# Shaping a nanobody interface against MraZ

The target was the transcriptional regulator MraZ from Neisseriaceae: MFGGVHELSIDSKGRLAIPAKFRDLLVRHYTPSLVVTVEARTHLVMYPEAEWQKTAENLQAMNVSGNPAARMFRDLMLNHAETLDLDASGRILLPPSLRRRVQFDKEVTLVGRADRLELWNRERWEANMNAVLDMDPDELAEQLDKAGFRL

The starting binder was a 125-residue nanobody: QVQLVESGGGLVQAGGSLRLSCAASGRTFSIDIMGWFRQAPGKEREFVAAILVGFDSTYYADSVKGRFTISRDNAKNTVYLQMNSLKPEDTAVYYCAAVRFPGLDYNFDEDNYYWGQGTQVTVSS

Predicted structure:
């Protein structure tokens, strides 16, 4: 189960060193590879191959009738999926096209999300976190109530 | 937190051309789709065309394929609709829309899109 927030750097060739605890989980429970794709302009998502298979099946089963945005979302995730193998040093090579599309710089934040990883531009991750911290308390309470949490 | 402003509508003769523009402002870095819908008097709003922001993928309603072209100027956060071979049935108010993908909760309700105020296109015979 992937967890935690890691500040990392992409090297000049586009390689990212996967943290040792995530590599250990991949070797023990999955394969030493990650399927990378996009679900939004804000970040990349990366899955162990077995978890990607489950997500891909759900996307293919999605009812997109009459909804162009839903169809475009499904197509985005399925069409841009690439399997990336960890090299001997535990690094993956991020495709330049994916880095460009989410506007990556050298500094990134890798976020564990149980069965997947998210990879963010560090400045965008910090801006996202600051927006949450600056949220109006009444607005935050309303959103927590919608999610089933009471204050 | 995203504002959309359409321009370029007007009156044109059948067979003519118009180019619509939609400029986005505000927190635009998270917008995944920009596109166009239209609504004729007494009819439901219908999809026209969309472009996936950051990618070159475009989508069109069957009624406009081959006549309309959607494009984007990334530097200006502006999307364009080039409308050629216009017909009287293209007469409608054209609305710009912007969509942020909902992630894995898959909620694509159009009430959650950002909408412009609309621009009138009238095609005379």
């Amino acid at each position: 189960m992937f967890g935690g927030v890691h500040e990392l750097s992409i090297d000049s060739k586009g390689r990212l060193a996967i943290p040792a605890k995530f590599r250990d989980l991949l070797v023990r429970h999955y394969t030493p590879s990650l399927v990378v794709t996009v679900e939004a302009r804000t970040h990349l998502v990366m899955y162990p191959e077995a978890e990607w298979q489950k997500t891909a099946e759900n996307l293919q089963a999605m009812n997109v009738s009459g909804n162009p945005a839903a169809r475009m979302f499904r197509d985005l995730m399925l069409n841009h999926a690439e399997t990336l193998d960890l090299d001997a040093s535990g690094r993956i090579l991020l495709p330049p096209s994916l880095r460009r599309r989410v506007q990556f710089d050298k500094e990134v934040t890798l976020v564990g999300r149980a069965d997947r990883l998210e990879l963010w531009n560090r400045e965008r991750w910090e801006a996202n976190m600051n927006a949450v911290l600056d949220m109006d308390p009444d607005e935050l309470a309303e959103q927590l109530d919608k999610a089933g949490f009471r204050l | 937190q995203v504002q959309l402003v359409e321009s370029g509508g007007g009156l044109v003769q059948a067979g003519g051309s118009l180019r619509l523009s939609c400029a986005a402002s505000g927190r635009t870095f998270s917008i995944d789709i920009m596109g166009w819908f239209r609504q004729a008097p007494g009819k439901e709003r219908e999809f026209v065309a969309a472009i996936l922001v950051g990618f070159d993928s475009t989508y069109y309603a069957d009624s406009v394929k081959g006549r309309f072209t959607i494009s984007r100027d990334n530097a200006k956060n502006t999307v364009y609709l080039q409308m050629n071979s216009l017909k009287p049935e293209d007469t409608a108010v054209y609305y710009c829309a912007a969509v942020r993908f909902p992630g894995l909760d898959y909620n694509f309700d159009e009430d959650n899109y950002y909408w412009g105020q609309g621009t009138q296109v009238t095609v005379s015979s």

Residues are numbered sequentially along each chain, without an antibody numbering scheme. The site on MraZ included a largely hydrophobic helix carrying P68, A69, M72, F73 and L76, a loop running from V38 to T42, and nearby arginines. All three of the nanobody's binding loops, CDR1, CDR2 and CDR3, reached this surface.

The structures and binding effects described here were all predicted by computation, and none was measured. Each mutant was made from, and compared with, the best design up to that point, called the parent.

## The edges of the site

The first mutant carried L104I, at a CDR3 leucine that rested against target R116. Predicted affinity was essentially unchanged, and the parent stayed. The isoleucine only grazed R116, while binder N112 picked up target K146, so one peripheral contact may have offset another.

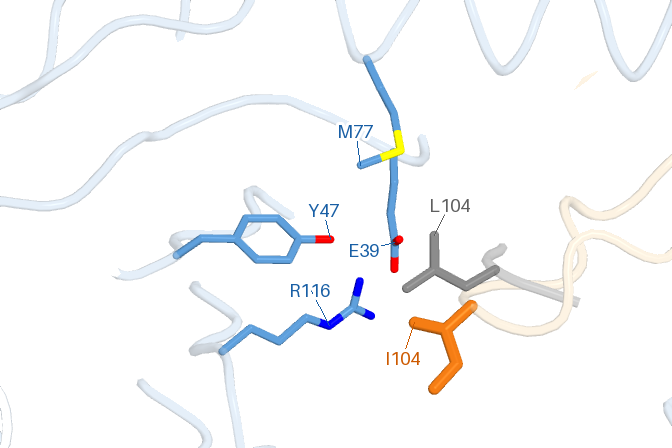
L104I near target E39, Y47, M77 and R116, with the old side chain in gray, the new one in orange and target residues in blue. Here and below, any dashes link polar atoms that lie close in one sampled model; the discussion ignores those that don't recur across predictions.

F29L+L52G+Y113P altered all three loops. Binder L52 lay against target M72 and L76, whereas F29 only brushed target R41 and T42, and Y113 skimmed target N67 and A69. Predicted affinity fell sharply. No reliable binding pose emerged, so the cause is uncertain, though removing leucine's hydrophobic surface or constraining CDR3 with proline could each have contributed.

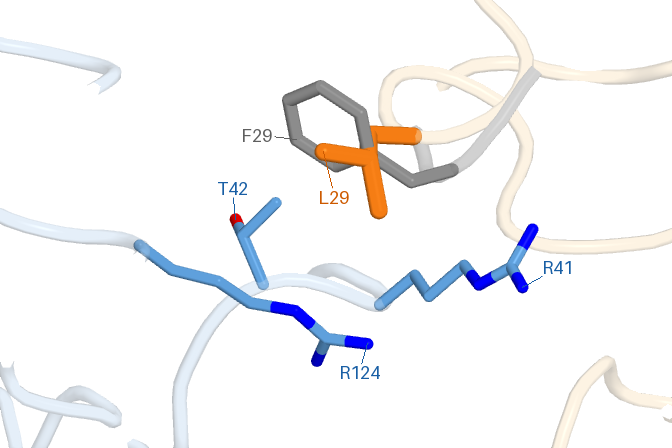
F29L beside target R41, T42 and R124.

In S30I+R100I+D105G, only the serine had been in touch with MraZ, lightly, at T42. This mutant was predicted to bind more tightly and became the parent. Binder I30 now packed against T42, plausibly using the threonine's methyl group, while I100 and G105 made no lasting contact. They may have influenced the shape of CDR3, so the gain belongs to the trio.

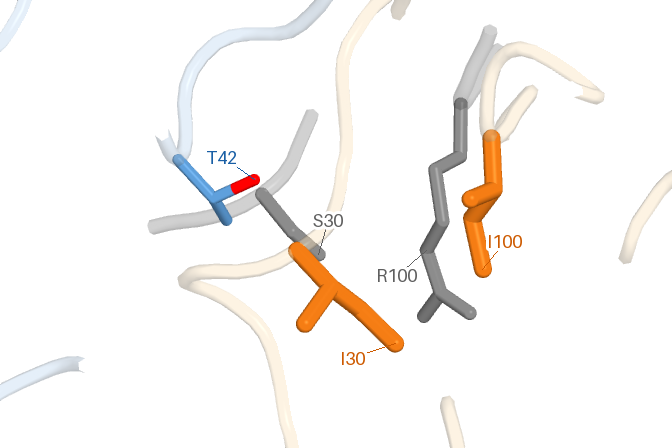
S30I and R100I, shown with target T42.

## The hydrophobic helix and the neighboring loop

Y106H replaced a CDR3 tyrosine that sat against target L59, M62 and F73. Predicted affinity fell. The histidine found no steady partner, and binder F108 lost its backbone hydrogen bond to target N67. The smaller, more polar ring probably covered this greasy patch less well.

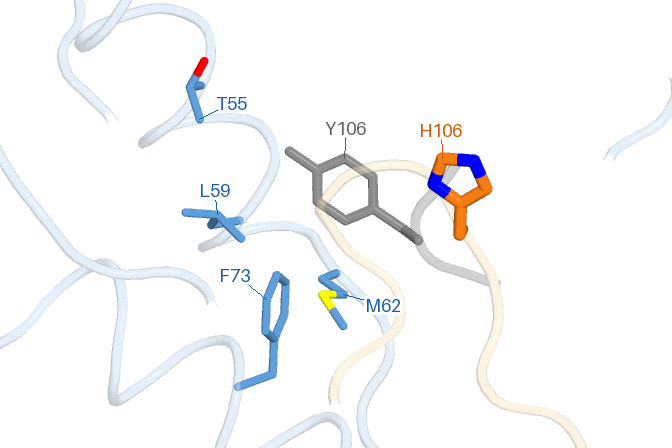
Y106H with target T55, L59, M62 and F73.

Next came I31V+D32Y+A50T. Binder I31 grazed target R41, D32 touched target A40 and hydrogen-bonded to the R41 backbone, and A50 met target M72. The mutant was predicted to bind much more weakly. Its pose shifted, with Y32 reaching target E39 and F73 and T50 meeting target P68, while binder Y59 and F101 lost their packing on target M72 and L76, respectively. The bulkier residues at 32 and 50 may have pushed the nanobody out of position.

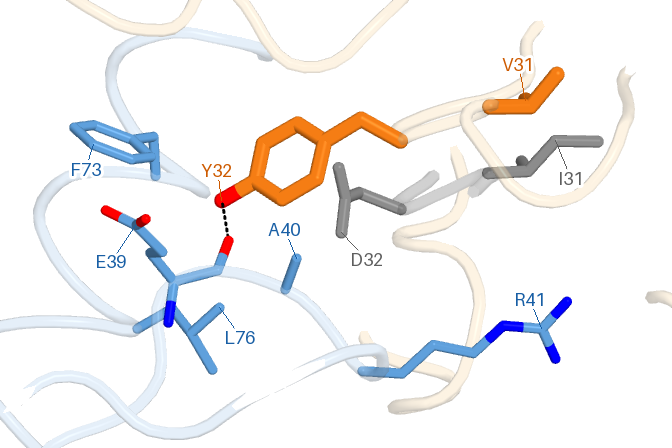
D32Y and I31V among target E39, A40, R41, F73 and L76.

F29D put an acid in place of a ring that, in this parent, leaned on target T42. Predicted affinity held about level, and the substitution was not kept. Salt bridges formed from binder D29 to target R124 and from binder D32 to target R101. Their benefit may have been cancelled by lost packing and the cost of stripping water from charged groups.

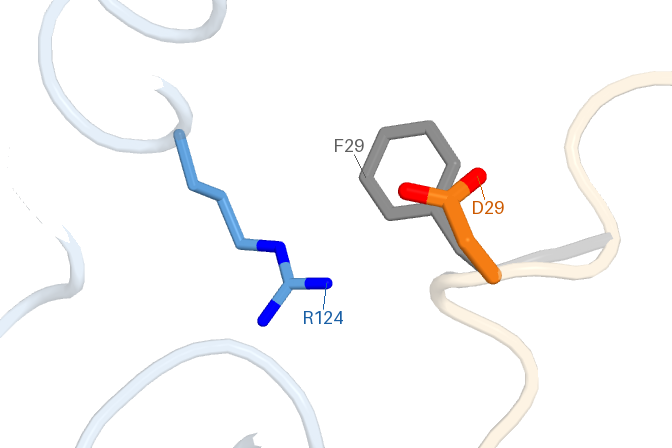
F29D and target R124, with the old binder laid onto the new pose.

F108S changed a CDR3 residue that nestled among target M62, A69, A70 and F73 and bonded through its backbone to target N67. A steep fall in predicted affinity followed. Serine held none of these contacts, and binder Y106 also came away from target L59 and F73. The phenylalanine therefore seemed to anchor this stretch of CDR3 on the hydrophobic surface.

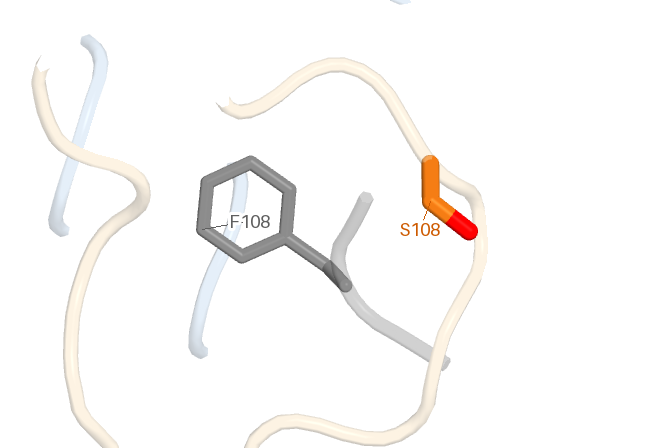
F108S, with the old binder laid onto the new pose.

F29D+P102R+L104I combined two earlier substitutions with a new one. In the parent, F29 packed against target T42, P102 had no stable contact, and L104 just reached target R116. Predicted affinity rose, and all three were carried forward.

Binder I104 settled against target F73 and M77, with a backbone hydrogen bond to target E39, while binder Y106 left target L59 and F73. The salt bridges seen with F29D returned, and the backbone of binder I31 bonded to target R41. F29D and L104I had each been neutral alone, the latter in an older parent, so the gain could reflect their combination or a CDR3 reshaped by losing its proline.

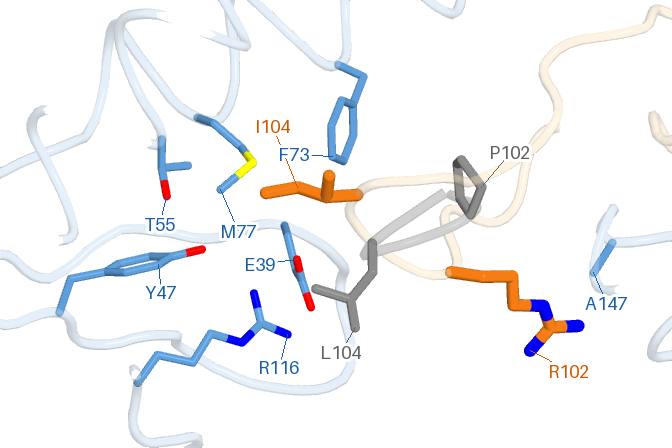
L104I and P102R with target residues including E39, F73, M77 and R116.

## The patch around target H80 and the flank of CDR3

F55L acted on a CDR2 ring surrounded by target V38, L76, H80, L98 and R101. The mutant was predicted to bind more weakly. Leucine kept H80 and R101 but lost the hydrophobic partners, suggesting that it lacked the breadth to span this patch.

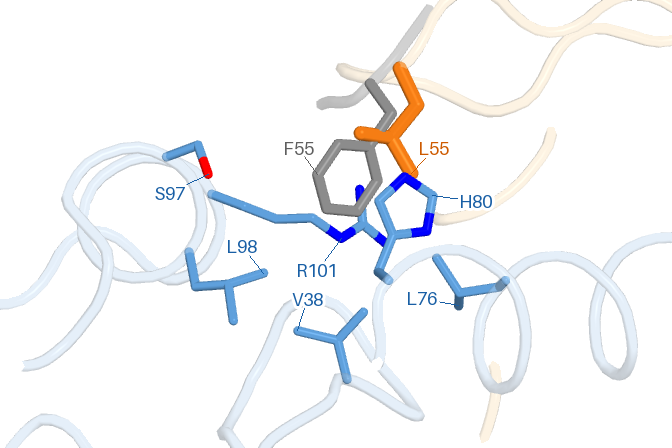
F55L amid target V38, L76, H80, S97, L98 and R101.

D32I+A50V+F55L changed the same ring along with binder A50, which touched target M72, and D32, which engaged target A40, R41 and R101. Here predicted affinity fell a long way, and the complex could not be modelled with confidence. Isoleucine cannot reproduce aspartate's polar bonds, which may have compounded the cost of F55L, but the valine's share is unknown.

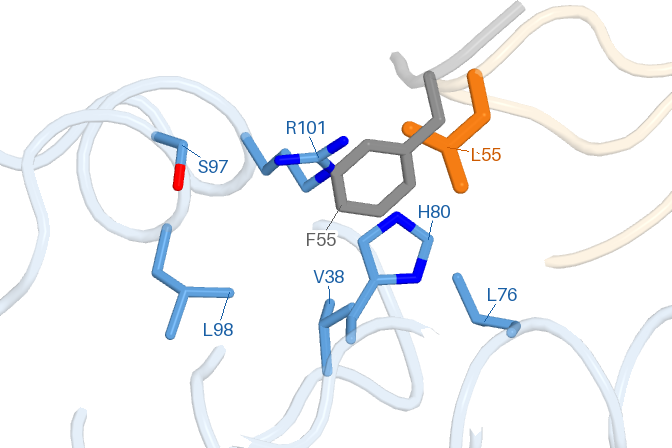
The F55L substitution of this mutant, with target V38, L76, H80, S97, L98 and R101.

Y106H was then tried in the current parent, where the tyrosine made only glancing contact with target A147. Predicted affinity rose, making this mutant the new parent. Histidine again had no steady partner, and the contacts do not explain the gain. They do suggest why the earlier penalty vanished: the tyrosine had already left the hydrophobic patch, so it had little packing to lose.

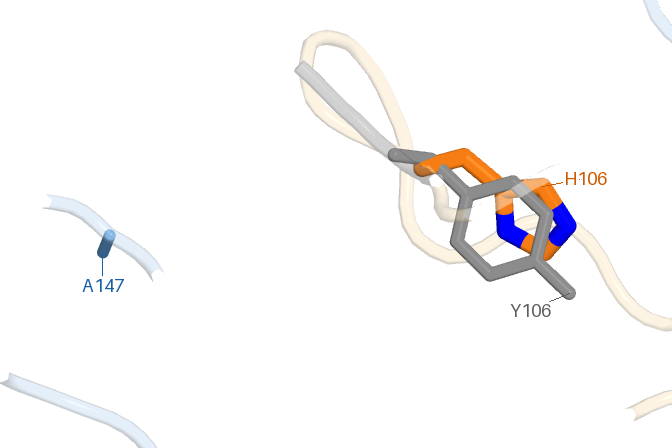
Y106H near target A147.

A50L+V53F+F55H reworked CDR2, where A50 met target M72, the V53 backbone bonded to target R101, and F55 covered the patch around target H80. Weaker binding was predicted. Binder L50 added contacts with target P68 and A69, and H55 hydrogen-bonded to R101, but F53 merely brushed target R41. Losing the hydrophobic contacts of F55 and the CDR1 salt bridges probably outweighed the additions.

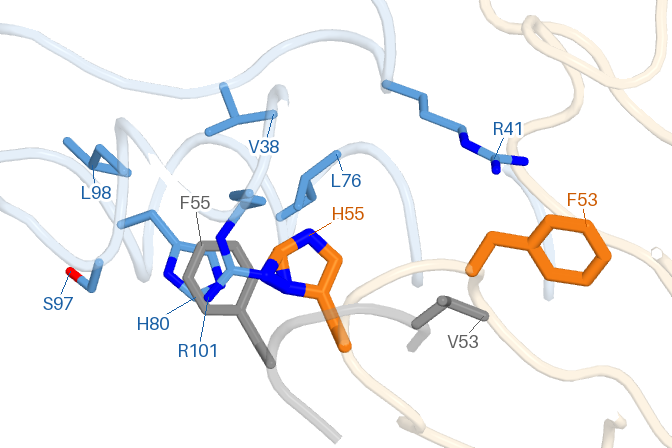
F55H and V53F with target residues including V38, R41, L76, H80 and R101.

## CDR1 and the target's arginines

I30F+D32N+I104P replaced binder I30, which lay on target T42, D32, which paired with target R101, and I104, which lay on target F73 and M77. Predicted affinity dropped heavily. Although F30 reached further, to target W120 and N128, neutral N32 could not form a salt bridge, and P104 barely met the surface. Proline also lacks a backbone NH, which may explain the lost bond to target E39. Any of these changes could have contributed.

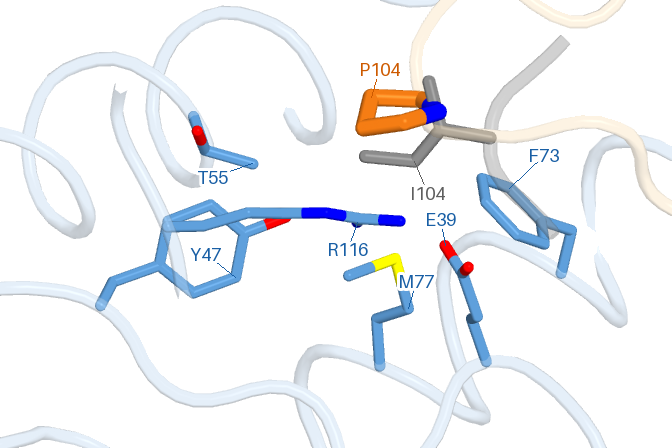
I104P with target E39, Y47, T55, F73, M77 and R116.

I31K changed a residue whose backbone hydrogen-bonded to target R41. The mutant was predicted to bind far more weakly. That bond disappeared, as did the one from binder V53 to target R101. Isoleucine may have helped hold the loop in shape, and a positive charge was probably unwelcome near these arginines. Even a backbone contact can depend on the side chain.

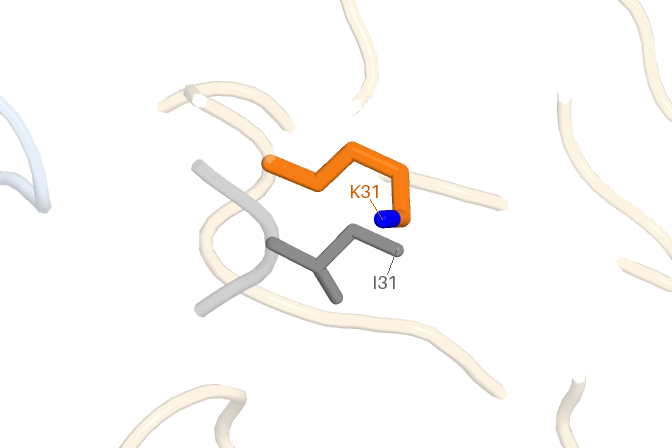
The I31K substitution in the binder.

In D29S+I30S+I104P, the outgoing aspartate paired with target R124, and the isoleucines packed on target T42 and on target F73 and M77, respectively. Predicted affinity fell substantially. Binder S29 gained a backbone bond to target R41, but the CDR1 salt bridges were gone, and S30 and P104 made only faint contact. Loosening two loops together likely accounted for the loss.

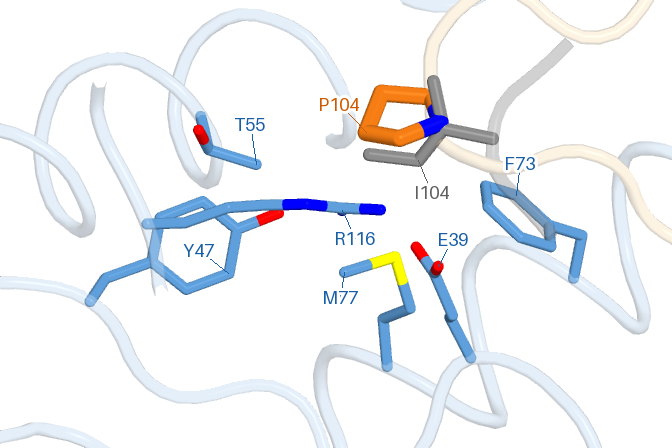
The I104P substitution of this mutant, near target E39, Y47, T55, F73, M77 and R116.

D29P+I30S+I51L changed the same partners of target R124 and T42, plus binder I51, which scarcely reached target M72. Much weaker binding was predicted. P29 had no steady contact, S30 and L51 only grazed the target, and binder I31 lost its bond to target R41. The contacts point toward a disturbed CDR1, though I51L was never tested alone.

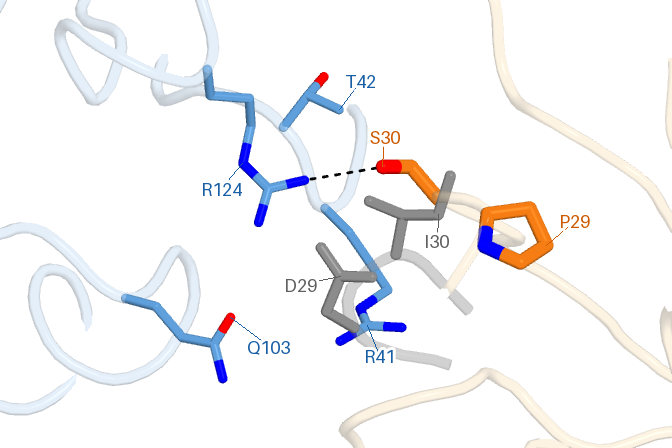
I30S and D29P with target R41, T42, Q103 and R124.

## The whole interface

The best design carried F29D+S30I+R100I+P102R+L104I+D105G+Y106H. It had a confidently modelled interface and was predicted to bind far more tightly than the starting nanobody.

Its sequence was: QVQLVESGGGLVQAGGSLRLSCAASGRTDIIDIMGWFRQAPGKEREFVAAILVGFDSTYYADSVKGRFTISRDNAKNTVYLQMNSLKPEDTAVYYCAAVIFRGIGHNFDEDNYYWGQGTQVTVSS

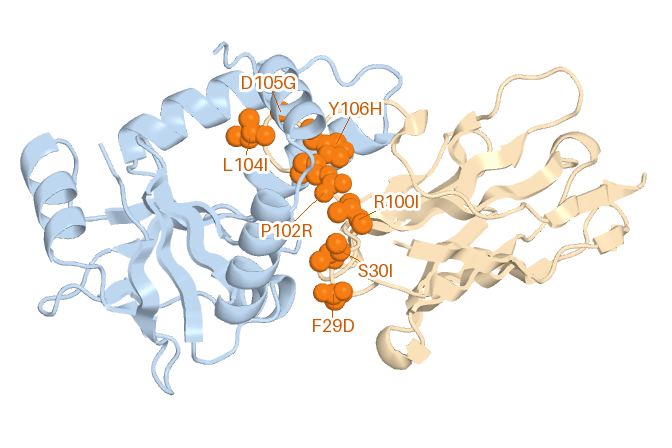
The final complex, with MraZ in pale blue, the nanobody in pale orange and side chains that differ from the start as orange spheres.

The predictions favored broad hydrophobic coverage of the MraZ helix and its surroundings. Phenylalanines at binder positions 55 and 108 had the clearest support, since replacing either alone lowered predicted affinity. Binder I33, A50, L52, Y59, F101 and I104 filled out this surface, though their separate contributions were less certain.

Near target R41, R101 and R124, the predictions favored a CDR1 with aspartates at 29 and 32 for salt bridges and isoleucines at 30 and 31 for packing and, probably, loop shape. They argued against lysine at 31 and smaller side chains at 55 or 108. Combinations that removed binder D32, enlarged A50, or put serine at 30 or proline at 104 also fared poorly. At binder position 106, the preference depended on context: tyrosine while it lay on the hydrophobic patch, and histidine once it had moved away.